The target is an SCP domain-containing protein from Betaproteobacteria, possibly just one domain of it, and the binder is an antibody Fv. All structures and binding effects here are computed rather than measured, so they may be mistaken.

Target sequence: MNHRIAPVTLAFFSAIAVAQDRPRSADEQLIRMVNAYRVEQGLNPVASSPSLTQVAVDHVKDLERMPPNGQCNNHSWSSAGDWTSCCYTADHAQARCMWDKPREITGGVYRGNGYEIAHHGSGVTPETALRGWQSSSGHNSVIVNNGKWADVHWKAIGAAVSEHYAVVWFGKEADPAIGR

Starting antibody: VH: EVQLQQSGPELVQPGASVKISCKTSGYSSDYYNYHWVKQSHGKSLEWIGGILYYTGITSYKQSFKDKATLTVDKSSSTAYMELNSLTSEDSAVYYCATNRHRYWGQGTLVTVSA VL: DILLTQSPAILSVSPGERVSFSCRASQSIRNYLHWFQQRINGSPRLLIEYADKLASGIPSRFSGSGSGTDFTLTINSVESEDIADYYCQQVNQLPFTFGSGTKLEIK

Folding the sequences together gives this model.
Amino acid sequence: MNHRIAPVTLAFFSAIAVAQDRPRSADEQLIRMVNAYRVEQGLNPVASSPSLTQVAVDHVKDLERMPPNGQCNNHSWSSAGDWTSCCYTADHAQARCMWDKPREITGGVYRGNGYEIAHHGSGVTPETALRGWQSSSGHNSVIVNNGKWADVHWKAIGAAVSEHYAVVWFGKEADPAIGR
Amino acid sequence: EVQLQQSGPELVQPGASVKISCKTSGYSSDYYNYHWVKQSHGKSLEWIGGILYYTGITSYKQSFKDKATLTVDKSSSTAYMELNSLTSEDSAVYYCATNRHRYWGQGTLVTVSA
Amino acid sequence: DILLTQSPAILSVSPGERVSFSCRASQSIRNYLHWFQQRINGSPRLLIEYADKLASGIPSRFSGSGSGTDFTLTINSVESEDIADYYCQQVNQLPFTFGSGTKLEIK
């Protein structure tokens, strides 16, 4: 009820379409901030991927509509959308679900594996999500290619931000949709 | 329950164009991604191409690359396929379907008059 | 393009019999294979997704098996409403392709 103030409803426009501080959205801002952080760490920026952003957008939409619970963490996908559902658990037994999502969601356009970092909170912004990931050694290692990610070279990045979630998707293959 | 409603049958002359619509309704009115399939009378199904709703990314079978154009209208949850330069070989039923092919439209018969 | 070969072209069985449909891919498609039913004048109907997952609302008499290149759709006990054409489709890579179909007839 975000100050829909009046019981007599006048849904408004387009507040979304006009938000200057929501630049090409928070999604694009999150990608820029992750890349700026990578550059600060001496790494190359990762090319923005429309395909992986499609995956990210679908996932935050699902997370908002059908929040996971119990042992199913925020890498989980519900059965409510046009995708294969899975309960992603902390032991990563369902890693195939994550890896296969780009191919599944993009209908074969992006065929490489996908790798997600996820953030949950109230009033999520690109800034709060990145700060959260930076303070988590596991998430930070994905972003800056440390630890078990040291031999990985990200070639594609996508992101989405919603009211309670932010996700970033990385891929090891270039997105064939870049540049069209 | 997701439903795909296609526009009605088309009877057109050779050389014309036709634009078929596919409107999605149900659980999510902003249904995501579409594929289009051709079925000539008495024959198997042939994938034409697909479109990602949010980004507009398209893919086409090579034989349809210059024949079909796929678009989406995000605000109306409607996908479109335009077929150009029609010949009798284009006479067929055309289906839209969701990305996982779970839901299909009822089909649109296109007849290119001799 | 990945070729899907369906055999036989026609299956003719009596009600209550078990029937199997074969689909073979020209290269490995892992489990990225769907099965569809199409009744006369109807749209394709998804029966099995990803080789062996029963689609929502499909009777349990339908099942799928296989991986790699060889796939099977099975109807445990055929019913009269199962008269239809059956198609396999690979979704492993673009362009997506369909088999030529198997027609099921009930005696």

The site combines helical stretches, including Pro50 to Arg65 and Asp100 to Thr106, with loops around Asp82 and Gly107. Numbering is sequential along each chain. Antibody residues are marked VH or VL, and unmarked residues belong to the target.

What do VH Ser28Asn and VH Tyr32Phe do to the starting design?

Together they are expected to enhance affinity, and the pair becomes the running best. In CDR-H1, VH Asn28 keeps the serine's hydrogen bond to Arg65, packs against that residue and also bonds to the Ala80 backbone. VH Phe32 rests on Asp82 as the tyrosine did, suggesting that the hydroxyl is dispensable. Nearby, VH Tyr31 gains packing on Lys61 and Trp83.

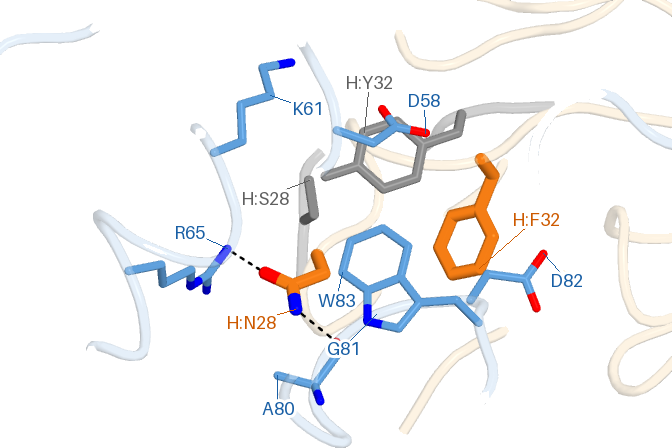
VH Ser28Asn and Tyr32Phe near Arg65, Ala80 and Asp82, with old side chains gray, new ones orange and target residues blue. In every panel, a dashed line is a polar contact in that particular model; the text follows the consensus of the predictions, so the two can differ.

How does VH Tyr54Arg fare?

It is predicted to bind much worse. The CDR-H2 tyrosine lies against Val57 and hydrogen-bonds to Gln54 through its backbone. The arginine variant cannot be placed reliably, but a flexible, charged side chain is plausibly a poor substitute for a ring on that nonpolar patch.

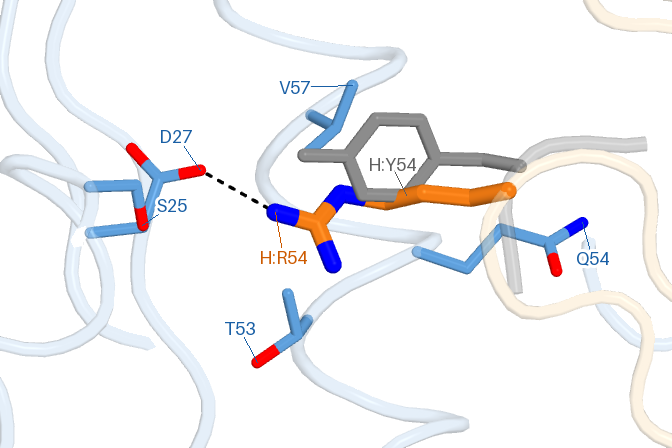
VH Tyr54Arg with Asp27, Gln54 and Val57.

What about VH Tyr54Ile and Thr98Leu with VL Arg30Glu and Asn92His?

The calculation strongly disfavors this set, and its binding geometry is uncertain. It removes the same ring from Val57 and replaces VL Asn92, whose backbone bonds to Arg103. VH Thr98 only grazes Asp82, while VL Arg30 sits near the like-charged Arg103. Reversing that charge looks helpful in principle, but its effect cannot be separated from the rest.

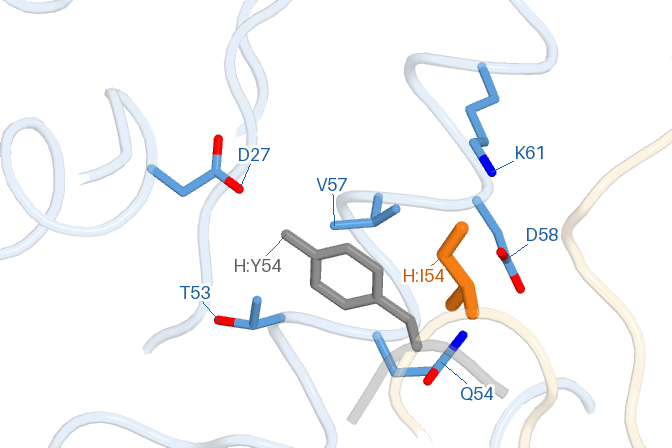
VH Tyr54Ile, laid onto the earlier design's pose, with Gln54 and Val57.

What happens with VH Tyr27His and Tyr31Gly?

The pair is predicted to stabilize the complex and is carried forward. VH His27 gives up the tyrosine's packing on Ala80. VH Gly31 only brushes Lys61, whereas the tyrosine packed on Lys61 and Trp83 and bonded to the backbone of Lys61 and Asp62. VH Asn28 loses its hydrogen bonds too, so the contacts do not explain the gain.

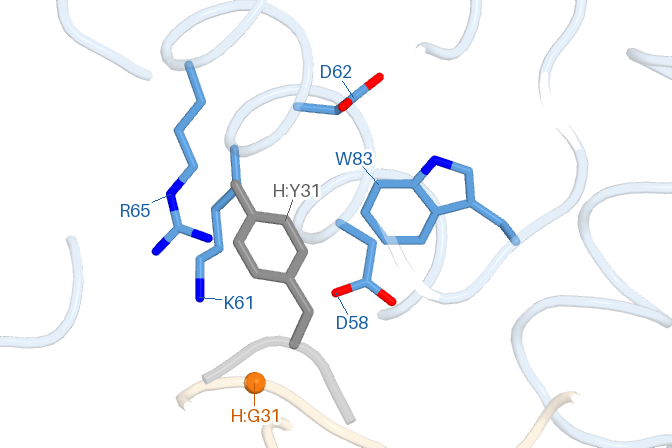
VH Tyr31Gly with Lys61, Asp62 and Trp83.

Where do VL Arg30Asn and Phe96Val lead?

They are expected to reduce affinity. VL Asn30 removes a positive charge near Arg103, but VL Val96, in CDR-L3, no longer reaches Gly107. Glycine leaves the backbone exposed for a flat ring to lie on, and losing that packing may outweigh any electrostatic relief.

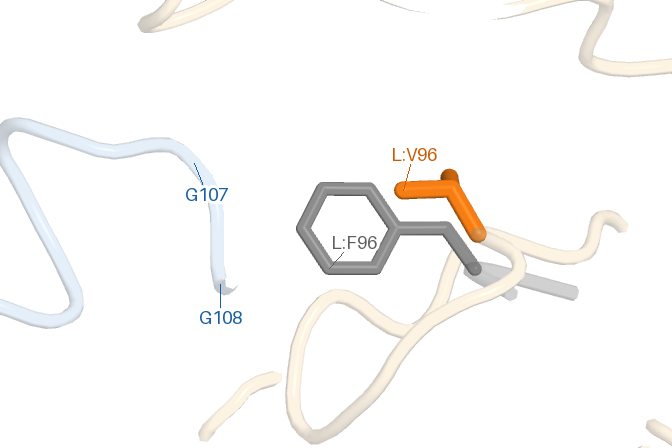
VL Phe96Val with Gly107 and Gly108.

How do VH Asp30Gln and Leu52Thr perform alongside VL Val91Leu and Gln93Trp?

This variant is predicted to bind worse. VH Gln30 trades salt bridges with Lys61 and Arg65 for packing on Lys61, and the shorter VH Thr52 touches Gln54 but misses Thr106. VL Leu91 makes no lasting contact, like the valine before it. VL Trp93 gains packing on Arg111, but this and some new CDR-H2 contacts apparently cannot offset the losses.

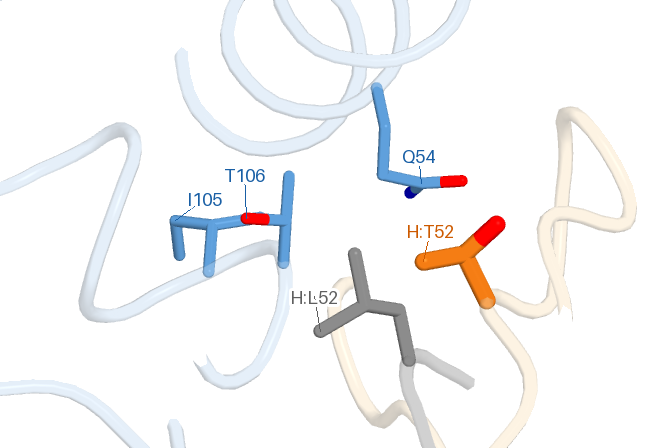
VH Leu52Thr with Gln54 and Thr106.

What is the effect of VH Tyr53Pro?

It is predicted to destabilize the complex severely. The tyrosine packs on Gln54 and hydrogen-bonds to Asp58 and Lys61 along one helix. Proline cannot make those side-chain bonds and may distort CDR-H2, although the variant's structure is too uncertain to tell.

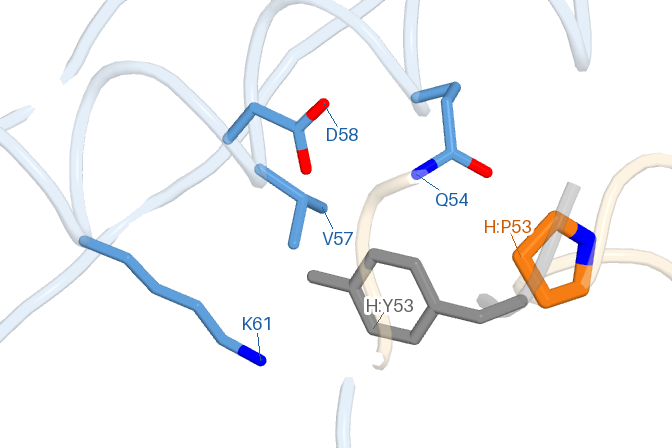
VH Tyr53Pro with Gln54, Asp58 and Lys61.

What comes of VH Thr55Ser and Asn99Gly with VL Asp52Ser and Ala55Gln?

The combination is disfavored by the calculation. VH Ser55 only skims Pro50 and Gln54, where threonine packed on both and bonded to Gln54. In CDR-H3, VH Gly99 retains a backbone bond to Asp82 but loses the asparagine's bonds to the Glu104 and Ile105 backbone. Neither VL position has a stable contact before or after, so the VH mutations are the likelier causes.

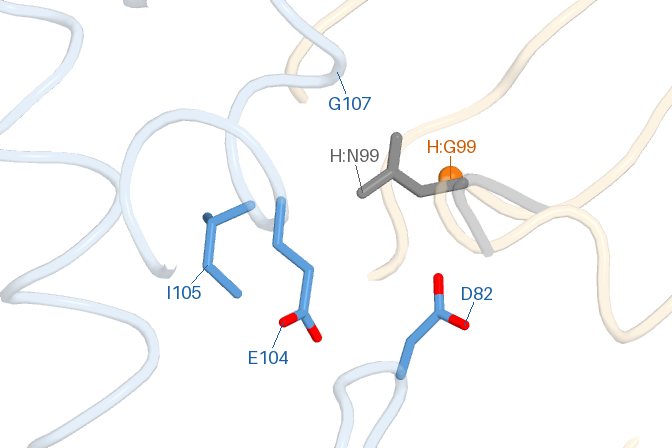
VH Asn99Gly with Asp82, Glu104 and Ile105.

And VH Asn99Gly paired with VH Phe32Tyr?

Affinity is expected to fall. The restored tyrosine packs on Asp82 just as phenylalanine does, while the glycine again loses the bonds to Glu104 and Ile105. This suggests that VH position 99 benefits from a side chain, though the round also undoes part of the first improvement.

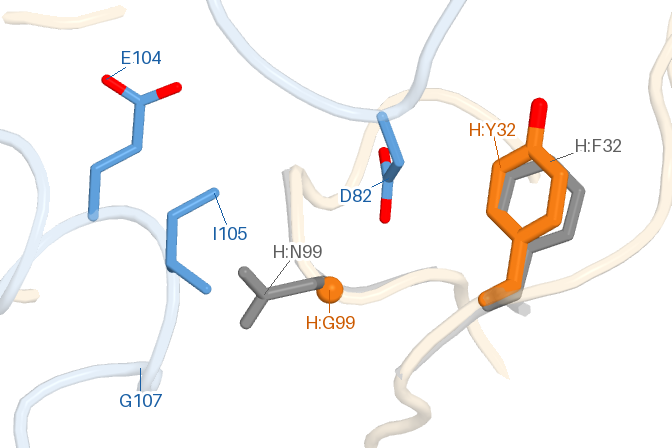
VH Asn99Gly and Phe32Tyr with Asp82, Glu104 and Ile105.

What do VH Gly31Leu and Thr55Ser with VL Asn92Asp and Phe96Tyr bring?

The four are predicted to bind better and become the running best. VH Leu31 fills the space left by glycine, packing on Lys61, Ala80, Gly81 and Trp83 and forming a backbone bond with Asp82. VL Asp92 adds salt bridges to Arg103 and Arg111, where asparagine only hydrogen-bonded to Arg103. VL Tyr96 bonds to the backbone of Gly107 and Gly108, which phenylalanine's side chain cannot do. VH Ser55 keeps its bonds to Gln54 but loses packing, and VH Tyr53 lets go of Gln54 and Asp58. No single mutation can be credited.

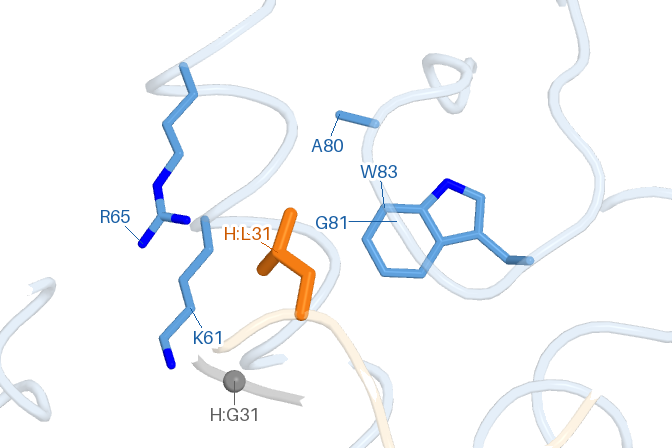
VH Gly31Leu with Lys61, Ala80, Gly81 and Trp83.

How does the complex respond to VH Leu52Lys and VL Tyr50Arg?

A large drop in affinity is expected, and no dependable structure emerges. VH Leu52 packs on Gln54 and Thr106, where a lysine might bury its charge without a partner. VL Tyr50 has only glancing contact with Thr84 and Glu104, but its replacement could also contribute.

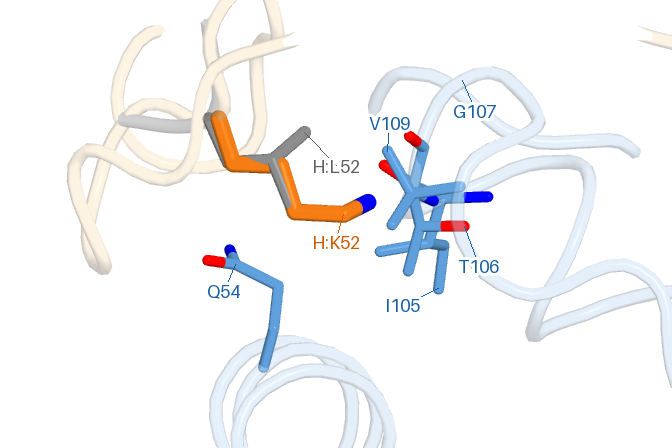
VH Leu52Lys, laid onto the earlier design's pose, with Gln54 and Thr106.

What follows from VH Ser59Gln and VL Val91Tyr?

They are predicted to destabilize the complex. VH Gln59 packs on Val109, which the serine hardly reached, and hydrogen-bonds to Arg180. VL Tyr91 turns a faint contact with Arg103 into a backbone bond. VH Ile57 loses its packing on Val109, perhaps displaced by the glutamine, but the contacts otherwise offer little explanation.

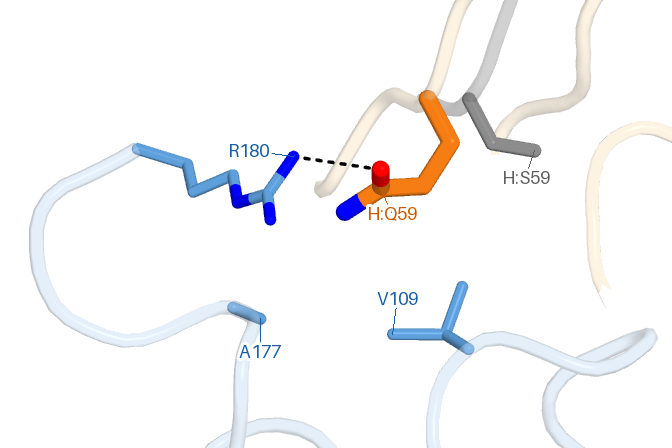
VH Ser59Gln with Val109 and Arg180.

What does VH Asn99Lys do on its own?

It is favored by the calculation and becomes the running best. The lysine gives up the asparagine's contacts with Ile105 and Gly107, keeps the backbone bond to Asp82, packs against that residue and reaches the Ser79 backbone. VH Asn33 also gains a backbone bond to Asp82. A long, positive side chain seems to suit this acidic loop, although no salt bridge to Asp82 appears and VL Asp92 loses the one to Arg111.

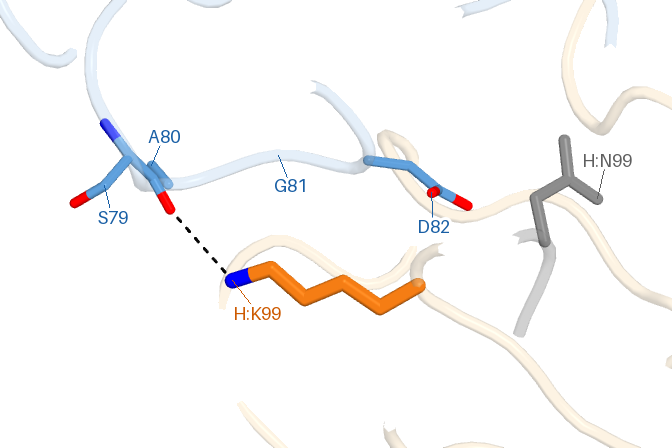
VH Asn99Lys, with the old binder laid onto the new pose, beside Ser79 and Asp82.

How do VH Ile57Ser and VL Asp92Thr compare?

They are predicted to bind far worse. The isoleucine covers a nonpolar cluster of Pro50, Val109 and Ala177, which the small, polar serine scarcely reaches. VL Thr92 loses the salt bridge to Arg103 and the backbone bonds to Arg103 and Arg111. Either loss could account for much of the decline.

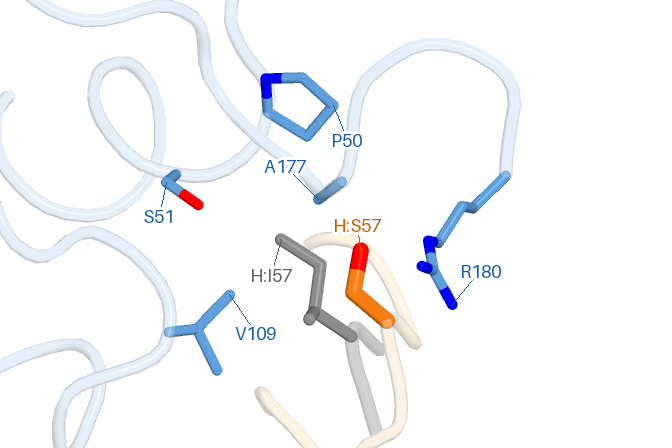
VH Ile57Ser with Pro50, Val109 and Ala177.

What results from VH Leu52Tyr with VL Tyr96Ser?

This pair is expected to reduce affinity sharply. VH Tyr52 leaves Gln54, packs on Thr106 and Val109, and bonds to the backbone of Thr106 and Gly107. VL Ser96 loses both the packing and the hydrogen bond at Gly107. Together with the valine round, this points to a need for a ring at VL position 96, though the bulkier VH residue may also disturb its neighbors.

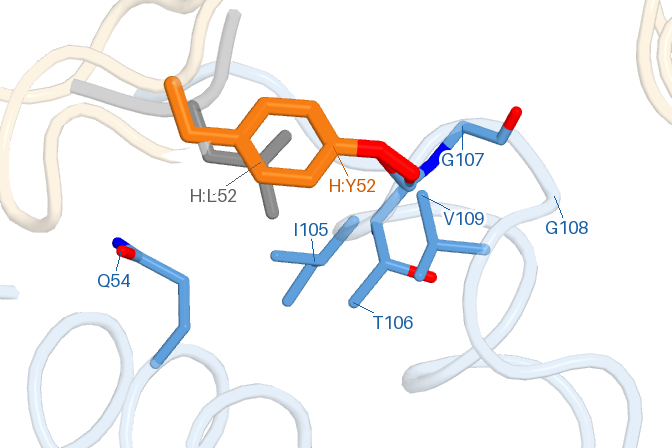
VH Leu52Tyr with Gln54, Thr106, Gly107 and Val109.

What about VH Phe32His, Leu52Gln and Arg100Ile with VL Gln93Phe?

The set is heavily disfavored by the calculation. VH His32 still packs on Gly81 and Asp82, and VH Gln52 on Gln54 and Thr106, though both are more polar than before. VL Phe93 firms up a weak contact with Arg111. The clearest loss is at VH position 100, where arginine packs on Trp83 and hydrogen-bonds to it and Asp82, while isoleucine holds no lasting contact.

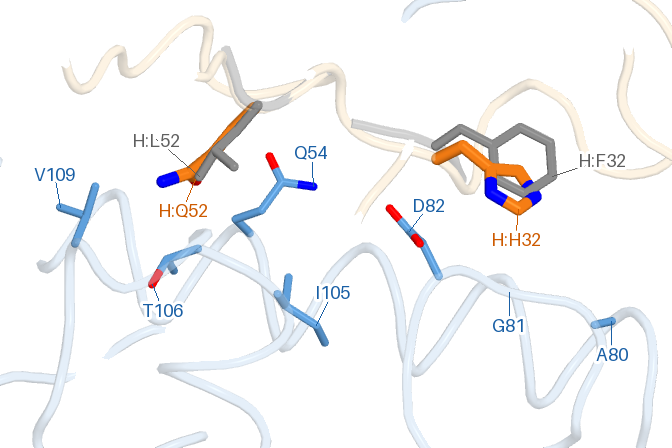
VH Leu52Gln and Phe32His with Gln54, Gly81, Asp82 and Thr106.

What does VH Ile57Trp do?

It is predicted to destabilize the complex greatly. Tryptophan keeps Val109 and Ala177 and adds Arg180, but loses Pro50. Across the interface, VH Leu31 loses its bond to Asp82, and both it and VH Phe32 come off Gly81. The large ring may shift the whole antibody, suggesting that size matters here as well as hydrophobicity.

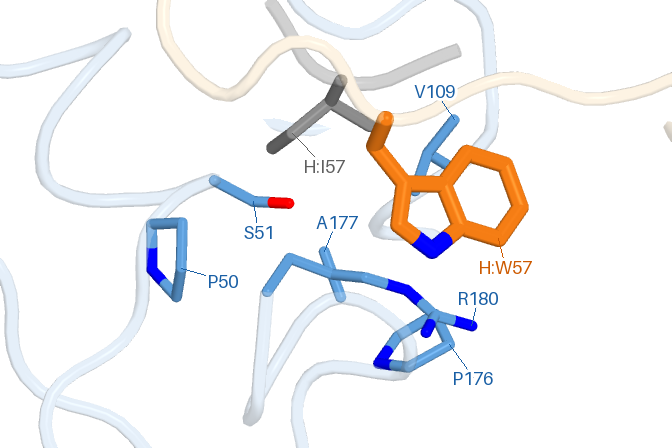
VH Ile57Trp with Pro50, Val109, Ala177 and Arg180.

The best design overall is the one completed by VH Asn99Lys. Relative to the start, it also carries VH Tyr27His, Ser28Asn, Tyr31Leu, Tyr32Phe and Thr55Ser, and VL Asn92Asp and Phe96Tyr. It is predicted to bind far better, with a confidently modelled interface.

Final antibody: VH: EVQLQQSGPELVQPGASVKISCKTSGHNSDLFNYHWVKQSHGKSLEWIGGILYYSGITSYKQSFKDKATLTVDKSSSTAYMELNSLTSEDSAVYYCATKRHRYWGQGTLVTVSA VL: DILLTQSPAILSVSPGERVSFSCRASQSIRNYLHWFQQRINGSPRLLIEYADKLASGIPSRFSGSGSGTDFTLTINSVESEDIADYYCQQVDQLPYTFGSGTKLEIK

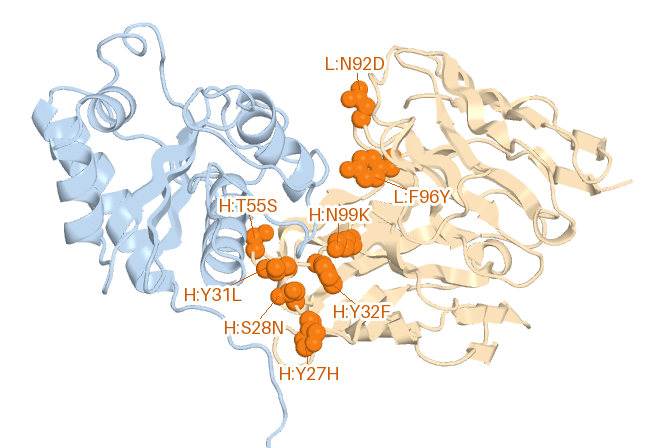
The final complex, with the target pale blue, the binder pale orange and side chains that differ from the start as orange spheres.

What does this target want from a binder?

The predictions favor a close grip on the loop from Ser79 to Trp83, using nonpolar VH Leu31 and Phe32 and long, basic VH Lys99 and Arg100. They favor acids facing the target's positive patches, with VH Asp30 at Lys61 and Arg65 and VL Asp92 at Arg103. Medium aliphatic side chains suit VH position 52, against Gln54 and Thr106, and VH position 57, against Pro50, Val109 and Ala177. Tyrosine suits VH position 54, over Val57, and VL position 96, over Gly107.

The calculations argue against proline at VH position 53, arginine at VH position 54 and tryptophan at VH position 57, each tested alone. Evidence from combined mutations also discourages glycine at VH position 99, small residues at VH position 57 or VL position 96, replacing VH Leu52 or Arg100, and neutralizing VH Asp30 or VL Asp92.